# Mutating an antibody against a bacterial NifU family protein

The target is a bacterial NifU family protein, or possibly one domain of it. Proteins of this family are known for helping to assemble iron-sulfur clusters.

Target sequence: MDTIEKIKTIINLIKPYIIADGGDLQFVDYLDGIVYIRMLGTCAGCPMRRITFNNTIKANIMDQVDEVKDVVLLTD

The site is mostly helical and mixes hydrophobic side chains with polar and acidic ones. The binder is an antibody Fv, made of heavy-chain and light-chain variable domains.

Starting antibody: VH: QVQLQQSGPELVKPGASVKMSCKASGYTFTDNVIGWVKQRTGQGLEWIGEIIPEYGIAYYNEKFKDKATLTADKSSNTAYMQLSSLTSEDSAVYFCARSLDGRLRRFDYWGQGTTVTVSS VL: DIELTQSPASLSASVGETVTITCRASGNIAISLAWYQQKQGKSPQLLVYKASKLADGVPSRFSGSGSGTQYSLKINSLQPEDFGSYYCQHSLGYLRVTFGGGTKLEIK

This is the structural model for those sequences.
Amino acid sequence: MDTIEKIKTIINLIKPYIIADGGDLQFVDYLDGIVYIRMLGTCAGCPMRRITFNNTIKANIMDQVDEVKDVVLLTD
Amino acid sequence: QVQLQQSGPELVKPGASVKMSCKASGYTFTDNVIGWVKQRTGQGLEWIGEIIPEYGIAYYNEKFKDKATLTADKSSNTAYMQLSSLTSEDSAVYFCARSLDGRLRRFDYWGQGTTVTVSS
Amino acid sequence: DIELTQSPASLSASVGETVTITCRASGNIAISLAWYQQKQGKSPQLLVYKASKLADGVPSRFSGSGSGTQYSLKINSLQPEDFGSYYCQHSLGYLRVTFGGGTKLEIK
Repeated sequence: MDTIEKIKTIINLIKPYIIADGGDLQFVDYLDGIVYIRMLGTCAGCPMRRITFNNTIKANIMDQVDEVKDVVLLTD
Repeated sequence: QVQLQQSGPELVKPGASVKMSCKASGYTFTDNVIGWVKQRTGQGLEWIGEIIPEYGIAYYNEKFKDKATLTADKSSNTAYMQLSSLTSEDSAVYFCARSLDGRLRRFDYWGQGTTVTVSS
Repeated sequence: DIELTQSPASLSASVGETVTITCRASGNIAISLAWYQQKQGKSPQLLVYKASKLADGVPSRFSGSGSGTQYSLKINSLQPEDFGSYYCQHSLGYLRVTFGGGTKLEIK
């Protein structure tokens, strides 16, 4: 399974929990070992957004996809 | 060495509240999540919730949202759990545990447990 | 919510035997599965994480395997200190830490 397919699989497994909380999660790109993601909805623009991202989404992707160097939350 | 030292046993009456502590040592307290787990006598493990000490932000299992309150004090490297409106169903051993690799919810070090007995 | 079903609920075995404990998830949890050992009167101890990685200090006679919905913990050549309870746990998703019901491993 290629790296992008692994990343999308993890995102799709997490996504229902984010949707249940009134948000959404979009894969944007993977470049030079860095995953780019957009978080939408209830906390998209709040300070809690980064804490939720770092402790759930980023942590799970980096744990399960060894070649990923970082996961970045895109603003806008 | 990483240690989580929990407060001693509590014997309490129904309807009361109890607050227990989990003092961390041997690592940088704000680097890891502290999770809390309930175990009734002869039963399995049940996740209560977790606290992120860096921000003082807690996440709860829905079942415990109205029962447990999680806090942390960075100056004393101590996490706390308060249980309110105690009933016999709250009699259990309560463990605190440190997350593996910082923010992941896999727990590599556990406290020794705090036994709460709710007697009628 | 994802449920974890462990089997067997209890198991008797002799020192030197090899045993396998299973954990079935009600939905795909990728490899987000951990195994814990708990001896009577003690705290749980992490054995395996990411389905197959041994935690520090865990003897190589322990091994984990599986992916998706099906996971196993294998203990080769049981030692006296291996008797106790074993729990699987998943942590995929926000606020979705769930433990299996446990497997009690007793000396025969």

Every structure and outcome here comes from computation, with no laboratory measurement behind it. Residues are numbered sequentially along each chain, without an antibody numbering scheme. Each design mutates the best one so far, called the template, and is compared with it.

## Heavy-chain I52Q and light-chain L92F

Heavy-chain Ile52, in CDR-H2, rests against the target's Asn55, while light-chain Leu92, in CDR-L3, meets target Leu13. The I52Q/L92F variant is predicted to be a stronger binder and becomes the template.

Gln52 has no lasting contact, but Phe92 spreads across the target's Leu13, Ile14 and Asn60. The heavy chain gives up contacts with target Ile51 and Asn55 and gains a salt bridge and a backbone hydrogen bond to Asp63. The ring's wider coverage may help, though neither mutation is tested alone.

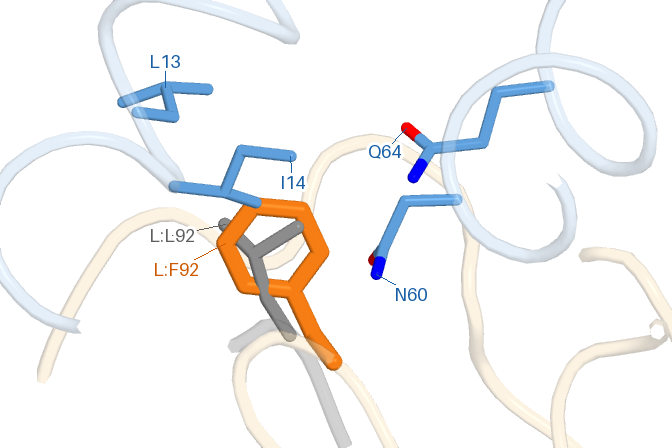
Light-chain L92F near target Leu13, Ile14, Asn60 and Gln64, with the old side chain in gray, the new one in orange and target residues in blue. Each close-up shows one of several predicted models, with close polar atoms joined by dashes; the description keeps to bonds found in a majority of the models.

## Light-chain A30G

Light-chain Ala30, in CDR-L1, sets its methyl group against target Gln64. In the model, A30G appears to be neutral for binding, so the template stays.

Glycine only grazes Gln64, but the backbone of light-chain Ile31 gains a hydrogen bond to it. One small contact may be replacing another.

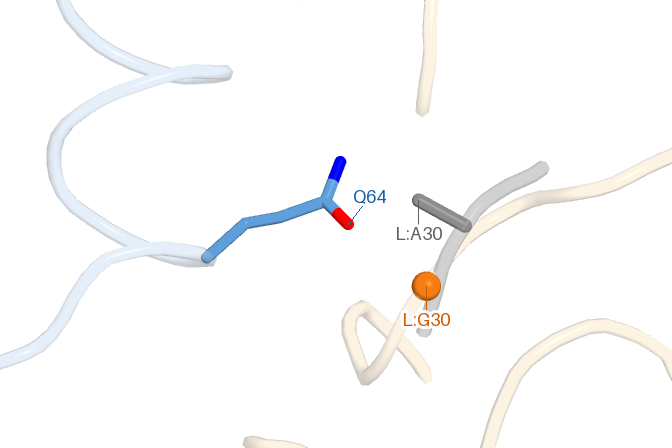
Light-chain A30G beside target Gln64.

## Heavy-chain L104P

Heavy-chain Leu104, in CDR-H3, lies against the target's Ala59, Asn60 and Asp63, and its backbone hydrogen-bonds to Asp63. L104P is expected to strengthen the complex, and it is carried forward.

Proline keeps the Ala59 and Asp63 contacts but has no backbone NH to donate. Heavy-chain Asp101 gains a hydrogen bond to target Asn55, and light-chain Ile2 reaches Tyr17. Light-chain Lys50 trades its salt bridge with target Asp66 for a hydrogen bond to the Asp63 backbone. The compact, rigid ring plausibly holds the loop in a shape that suits the helix.

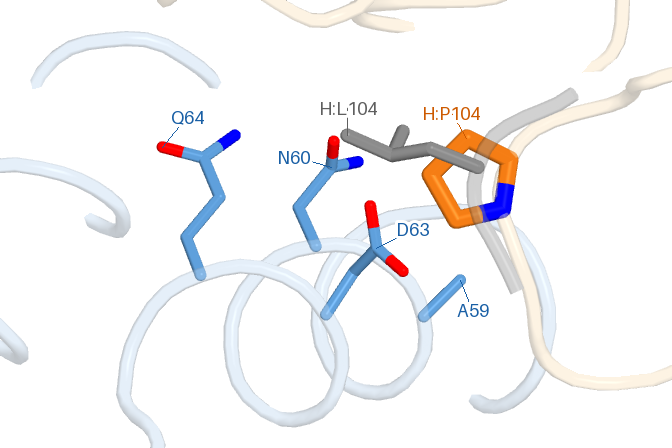
Heavy-chain L104P with target Ala59, Asn60, Asp63 and Gln64.

## Heavy-chain G102H and light-chain N28H/F92Y

Heavy-chain Gly102 hydrogen-bonds through its backbone to target Asn55. Light-chain Asn28 touches target Leu13, and light-chain Phe92 covers Leu13, Ile14 and Asn60. Against the template, this design likely loses on binding by a wide margin, and it is dropped.

The model cannot place the antibody reliably, so there are no new contacts to read. All three side chains grow, which could crowd the interface, but the blame cannot be assigned.

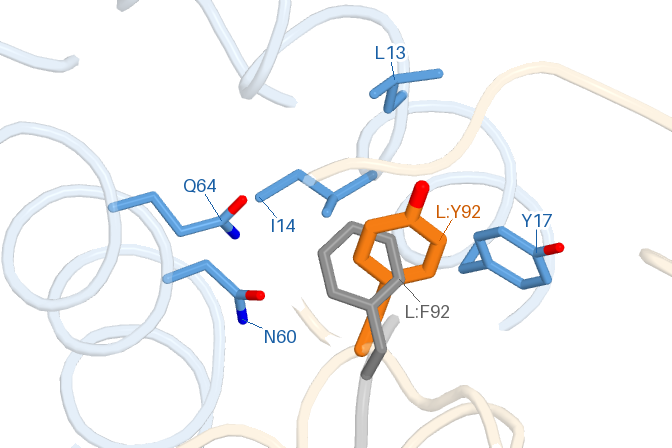
Light-chain F92Y with target Leu13, Ile14, Tyr17, Asn60 and Gln64.

## Light-chain N28F

Here light-chain Asn28, the CDR-L1 neighbor of target Leu13, changes alone. With N28F, predicted binding worsens sharply, and the template is kept.

Phe28 still touches Leu13, while light-chain Leu95 loses target Thr56. That hardly explains so large a drop. Evidently a nearby leucine is not enough to make a position suit an aromatic ring.

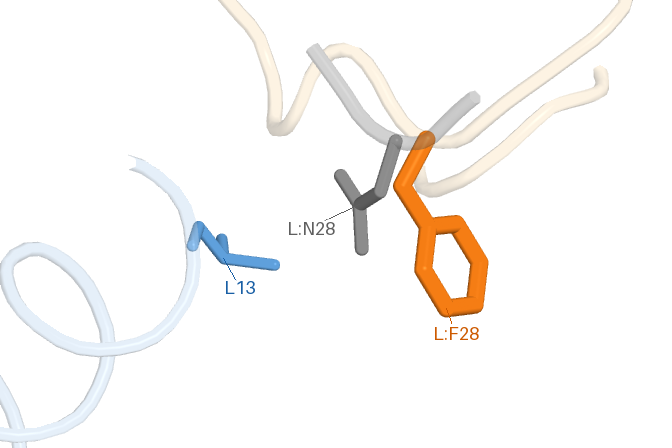
Light-chain N28F next to target Leu13.

## Heavy-chain I57V

Heavy-chain Ile57, in CDR-H2, makes a hydrophobic contact with target Ile51. The I57V variant is modelled as an equally effective binder and is not adopted.

Valine is one carbon smaller yet still reaches Ile51, so that carbon seems to contribute little.

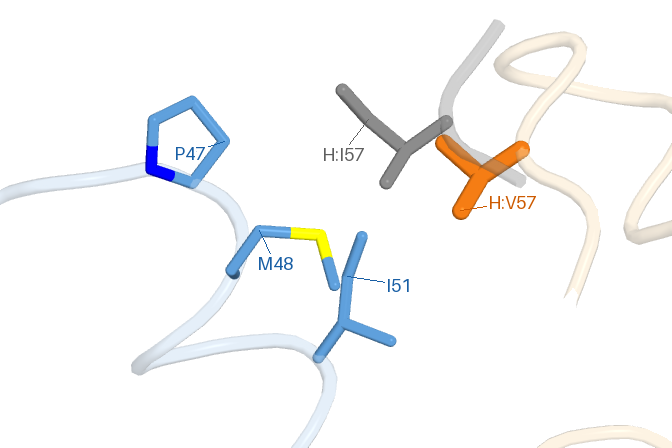
Heavy-chain I57V near target Pro47, Met48 and Ile51.

## Light-chain F92V/Y94L

Light-chain Phe92 covers the target's Leu13, Ile14 and Asn60. Light-chain Tyr94 nestles among target Tyr17, Ile18, Asp21 and Thr52, with a hydrogen bond to Asp21. In the prediction, F92V/Y94L appears to compromise binding severely, so the template stands.

Val92 meets target Leu13, Ile14 and Tyr17, but Leu94 merely brushes Thr56. The antibody shifts, and the heavy chain loses contacts with target Ile51, Asn55 and Ala59. Removing both rings probably leaves CDR-L3 too little surface to hold its position.

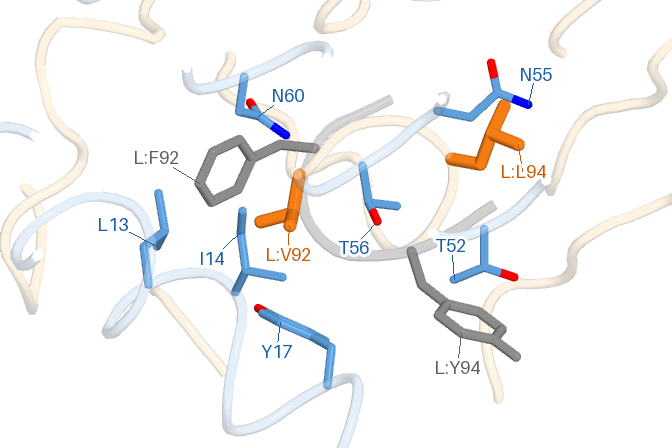
Light-chain F92V/Y94L with target Leu13, Ile14, Tyr17, Thr52, Asn55, Thr56 and Asn60.

## Light-chain N28I/F92N/G93N

Light-chain Asn28 and Phe92 share target Leu13, with Phe92 also reaching Ile14 and Asn60. Light-chain Gly93 only skims the target's Ile14, Tyr17 and Thr56. N28I/F92N/G93N is expected to weaken the complex greatly and is set aside.

No trustworthy arrangement emerges. Polar amides facing a hydrophobic patch may pay for shedding water without finding good partners, although the change at light-chain 28 could also be responsible.

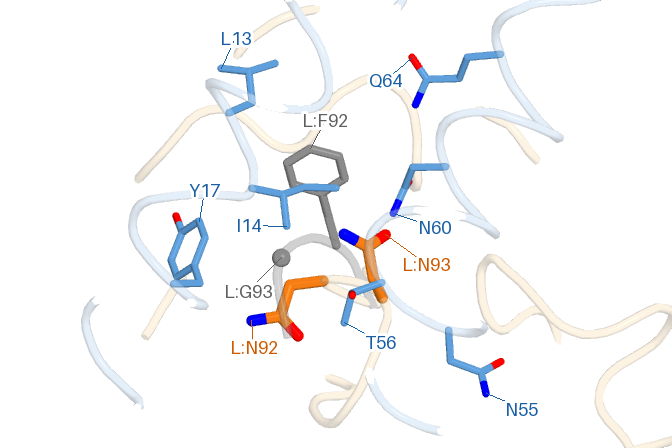
Light-chain F92N/G93N laid onto the template's pose, with target Leu13, Ile14, Tyr17, Asn55, Thr56, Asn60 and Gln64.

## Heavy-chain P104W

Heavy-chain Pro104 sits against the target's Ala59 and Asp63. Compared with the template, P104W likely loses heavily on binding, and proline stays.

The model finds no dependable placement for this variant. A spot that accepts leucine and proline may be too tight for tryptophan, and the loop also loses proline's rigidity.

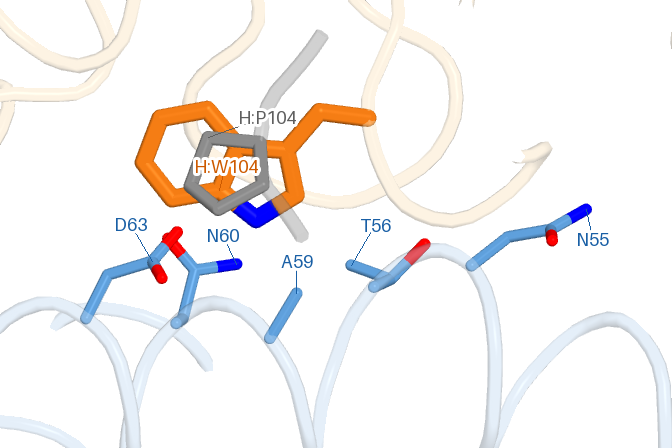
Heavy-chain P104W with target Asn55, Thr56, Ala59, Asn60 and Asp63.

## Light-chain F92I

Light-chain Phe92, spanning target Leu13, Ile14 and Asn60, now changes by itself. With F92I, computed binding worsens, and the template is unchanged.

Ile92 retains only Ile14, so hydrophobicity alone seems insufficient. Isoleucine, like valine, branches right beside the backbone, a shape that may fit here less well than leucine or phenylalanine.

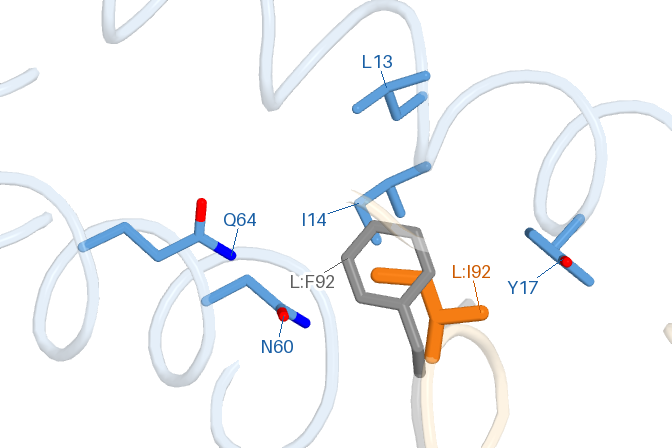
Light-chain F92I with target Leu13, Ile14, Tyr17, Asn60 and Gln64.

## Heavy-chain R103D and light-chain N28K/K50H

Heavy-chain Arg103 lies against target Asp63, and light-chain Lys50, in CDR-L2, hydrogen-bonds to that residue's backbone. Light-chain Asn28 touches target Leu13. This variant is predicted to be a much weaker binder and goes no further.

Its position on the target is too uncertain to interpret. Charge is a reasonable suspect, since the design adds an acid and removes basic side chains near the target's acidic Asp63 and Asp66. It also changes light-chain Asn28, so the cause remains open.

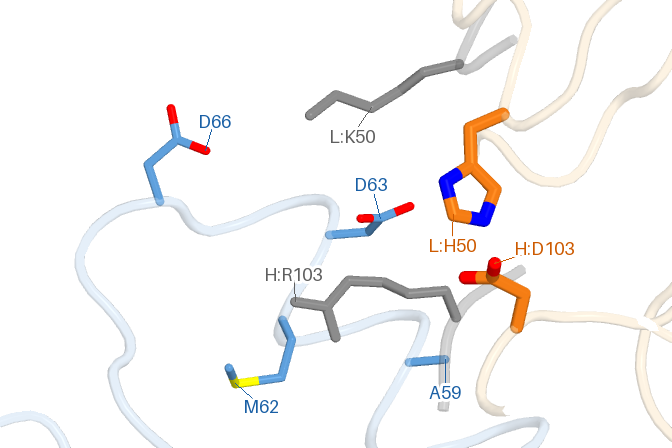
Heavy-chain R103D and light-chain K50H with target Ala59, Met62, Asp63 and Asp66.

## Heavy-chain Q52I/D101Y and light-chain G93I

Heavy-chain Gln52 has no stable partner, and heavy-chain Asp101 hydrogen-bonds to target Asn55. Light-chain Gly93 passes lightly over the target's Ile14, Tyr17 and Thr56. In the model, the combination appears to boost binding, making it the new template.

The restored Ile52 just grazes target Ile51. Tyr101 lies against target Asn54 and Asn55 and hydrogen-bonds to both, while Ile93 settles onto Ile14 and Tyr17. Heavy-chain Arg103 and light-chain Phe92 gain hydrogen bonds to target Met62 and Asn60, respectively, although light-chain Tyr94 loses its bond to Asp21. A polar ring facing amides and a hydrocarbon facing a hydrophobic patch both make chemical sense, but their contributions cannot be separated.

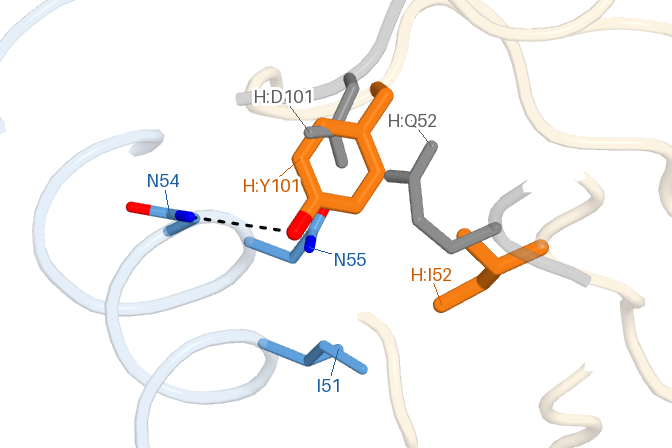
Heavy-chain Q52I/D101Y with target Ile51, Asn54 and Asn55.

## Light-chain F92L/Y94F/L95P

Light-chain Phe92 covers the target's Leu13, Ile14 and Asn60, with a backbone hydrogen bond to Asn60. Light-chain Tyr94 now rests on target Asn55, and light-chain Leu95 has no persistent contact. F92L/Y94F/L95P is expected to strengthen the complex and takes over as the template.

Leu92 keeps target Leu13 and the Asn60 hydrogen bond. Phe94 meets target Ile51 as well as Asn55, and its backbone bonds to Thr56. Pro95 stays off the target but may stiffen the loop. With Ile93 now covering target Ile14, a ring at light-chain 92 may be unnecessary, though these mutations are only tested together.

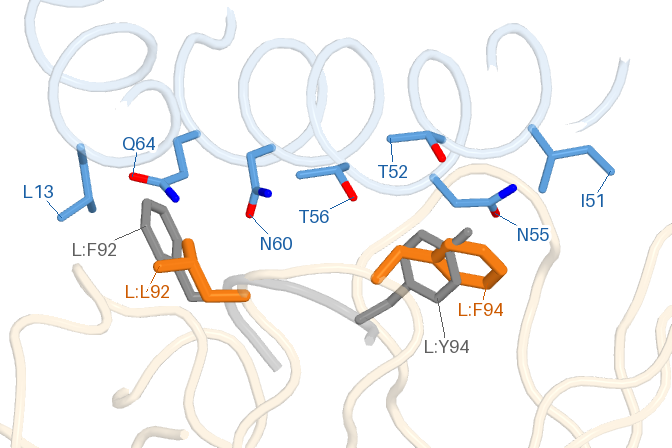
Light-chain F92L/Y94F with target Leu13, Ile51, Thr52, Asn55, Thr56, Asn60 and Gln64.

## Heavy-chain I57M/R103K and light-chain R96G

Heavy-chain Ile57 is in marginal contact with target Ile51. Heavy-chain Arg103 forms a salt bridge with target Asp63 and lies against Met62, hydrogen-bonding to its backbone. Light-chain Arg96 has no regular partner. This design likely ties with the template on binding and is not kept.

Met57 reaches the target's Met48 and Ile51, whereas Lys103 only brushes Asn55, Ala59 and Asp63. A gain may offset a loss, or neither may matter much.

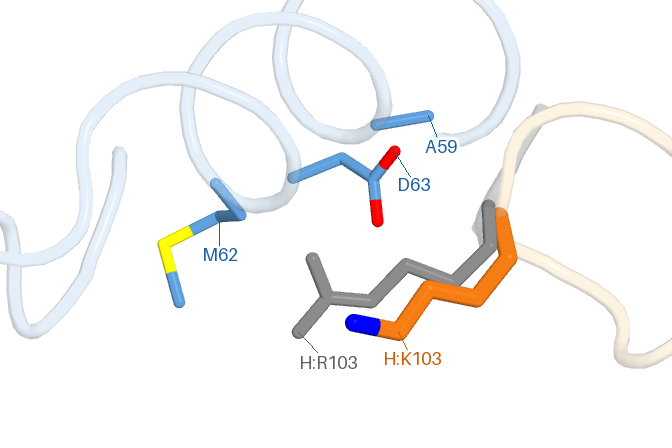
Heavy-chain R103K with target Ala59, Met62 and Asp63.

## Light-chain R96G

Light-chain Arg96, which makes no lasting contact with the target, is now mutated alone. With R96G, predicted binding holds, and the template remains.

Gly96 is also out of contact, and light-chain Ile2 regains a contact with target Tyr17. The arginine seems dispensable, which suggests that I57M/R103K is roughly neutral as a pair.

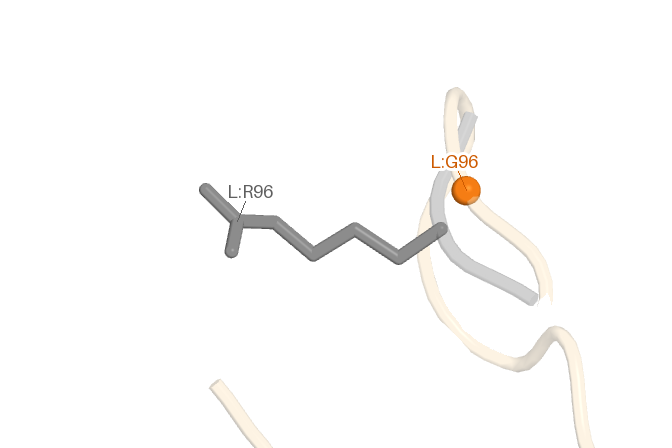
Light-chain R96G, with no target residue close enough to be drawn.

## What this target wants from a binder

The best design is the template produced by light-chain F92L/Y94F/L95P. It has a confidently modelled interface and is predicted to bind far better than the starting antibody. Its net mutations are heavy-chain D101Y/L104P and light-chain G93I/Y94F/L95P, since heavy-chain 52 and light-chain 92 return to their original residues.

Final antibody: VH: QVQLQQSGPELVKPGASVKMSCKASGYTFTDNVIGWVKQRTGQGLEWIGEIIPEYGIAYYNEKFKDKATLTADKSSNTAYMQLSSLTSEDSAVYFCARSLYGRPRRFDYWGQGTTVTVSS VL: DIELTQSPASLSASVGETVTITCRASGNIAISLAWYQQKQGKSPQLLVYKASKLADGVPSRFSGSGSGTQYSLKINSLQPEDFGSYYCQHSLIFPRVTFGGGTKLEIK

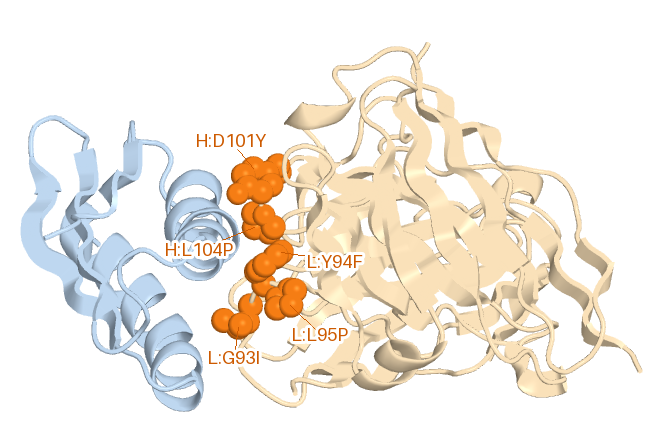
The whole final complex, with the target in pale blue, the binder in pale orange and side chains that differ from the start as orange spheres.

The predictions favor a hydrophobic CDR-L3, with light-chain Leu92 and Ile93 covering the target's Leu13, Ile14 and Tyr17, and an aromatic ring at light-chain 94 against Ile51 and Asn55. Backbone hydrogen bonds to target Thr56 and Asn60 accompany this packing, and heavy-chain Tyr59 covers Met48 and Ile51.

In CDR-H3, they favor hydrogen-bonding partners for target Asn54 and Asn55, supplied by heavy-chain Tyr101, Gly102 and Arg105, and a compact proline at heavy-chain 104 against Ala59. Basic side chains surround target Asp63: heavy-chain Arg103 and Arg106, and light-chain Lys50. Heavy-chain 57 and light-chain 30 and 96 tolerate the changes tried.

The clearest things to avoid, each predicted to hurt on its own, are tryptophan at heavy-chain 104, phenylalanine at light-chain 28 and isoleucine at light-chain 92. Combined mutations argue more tentatively against polar residues at light-chain 92 and 93, losing the ring at light-chain 94, and placing an acid near target Asp63.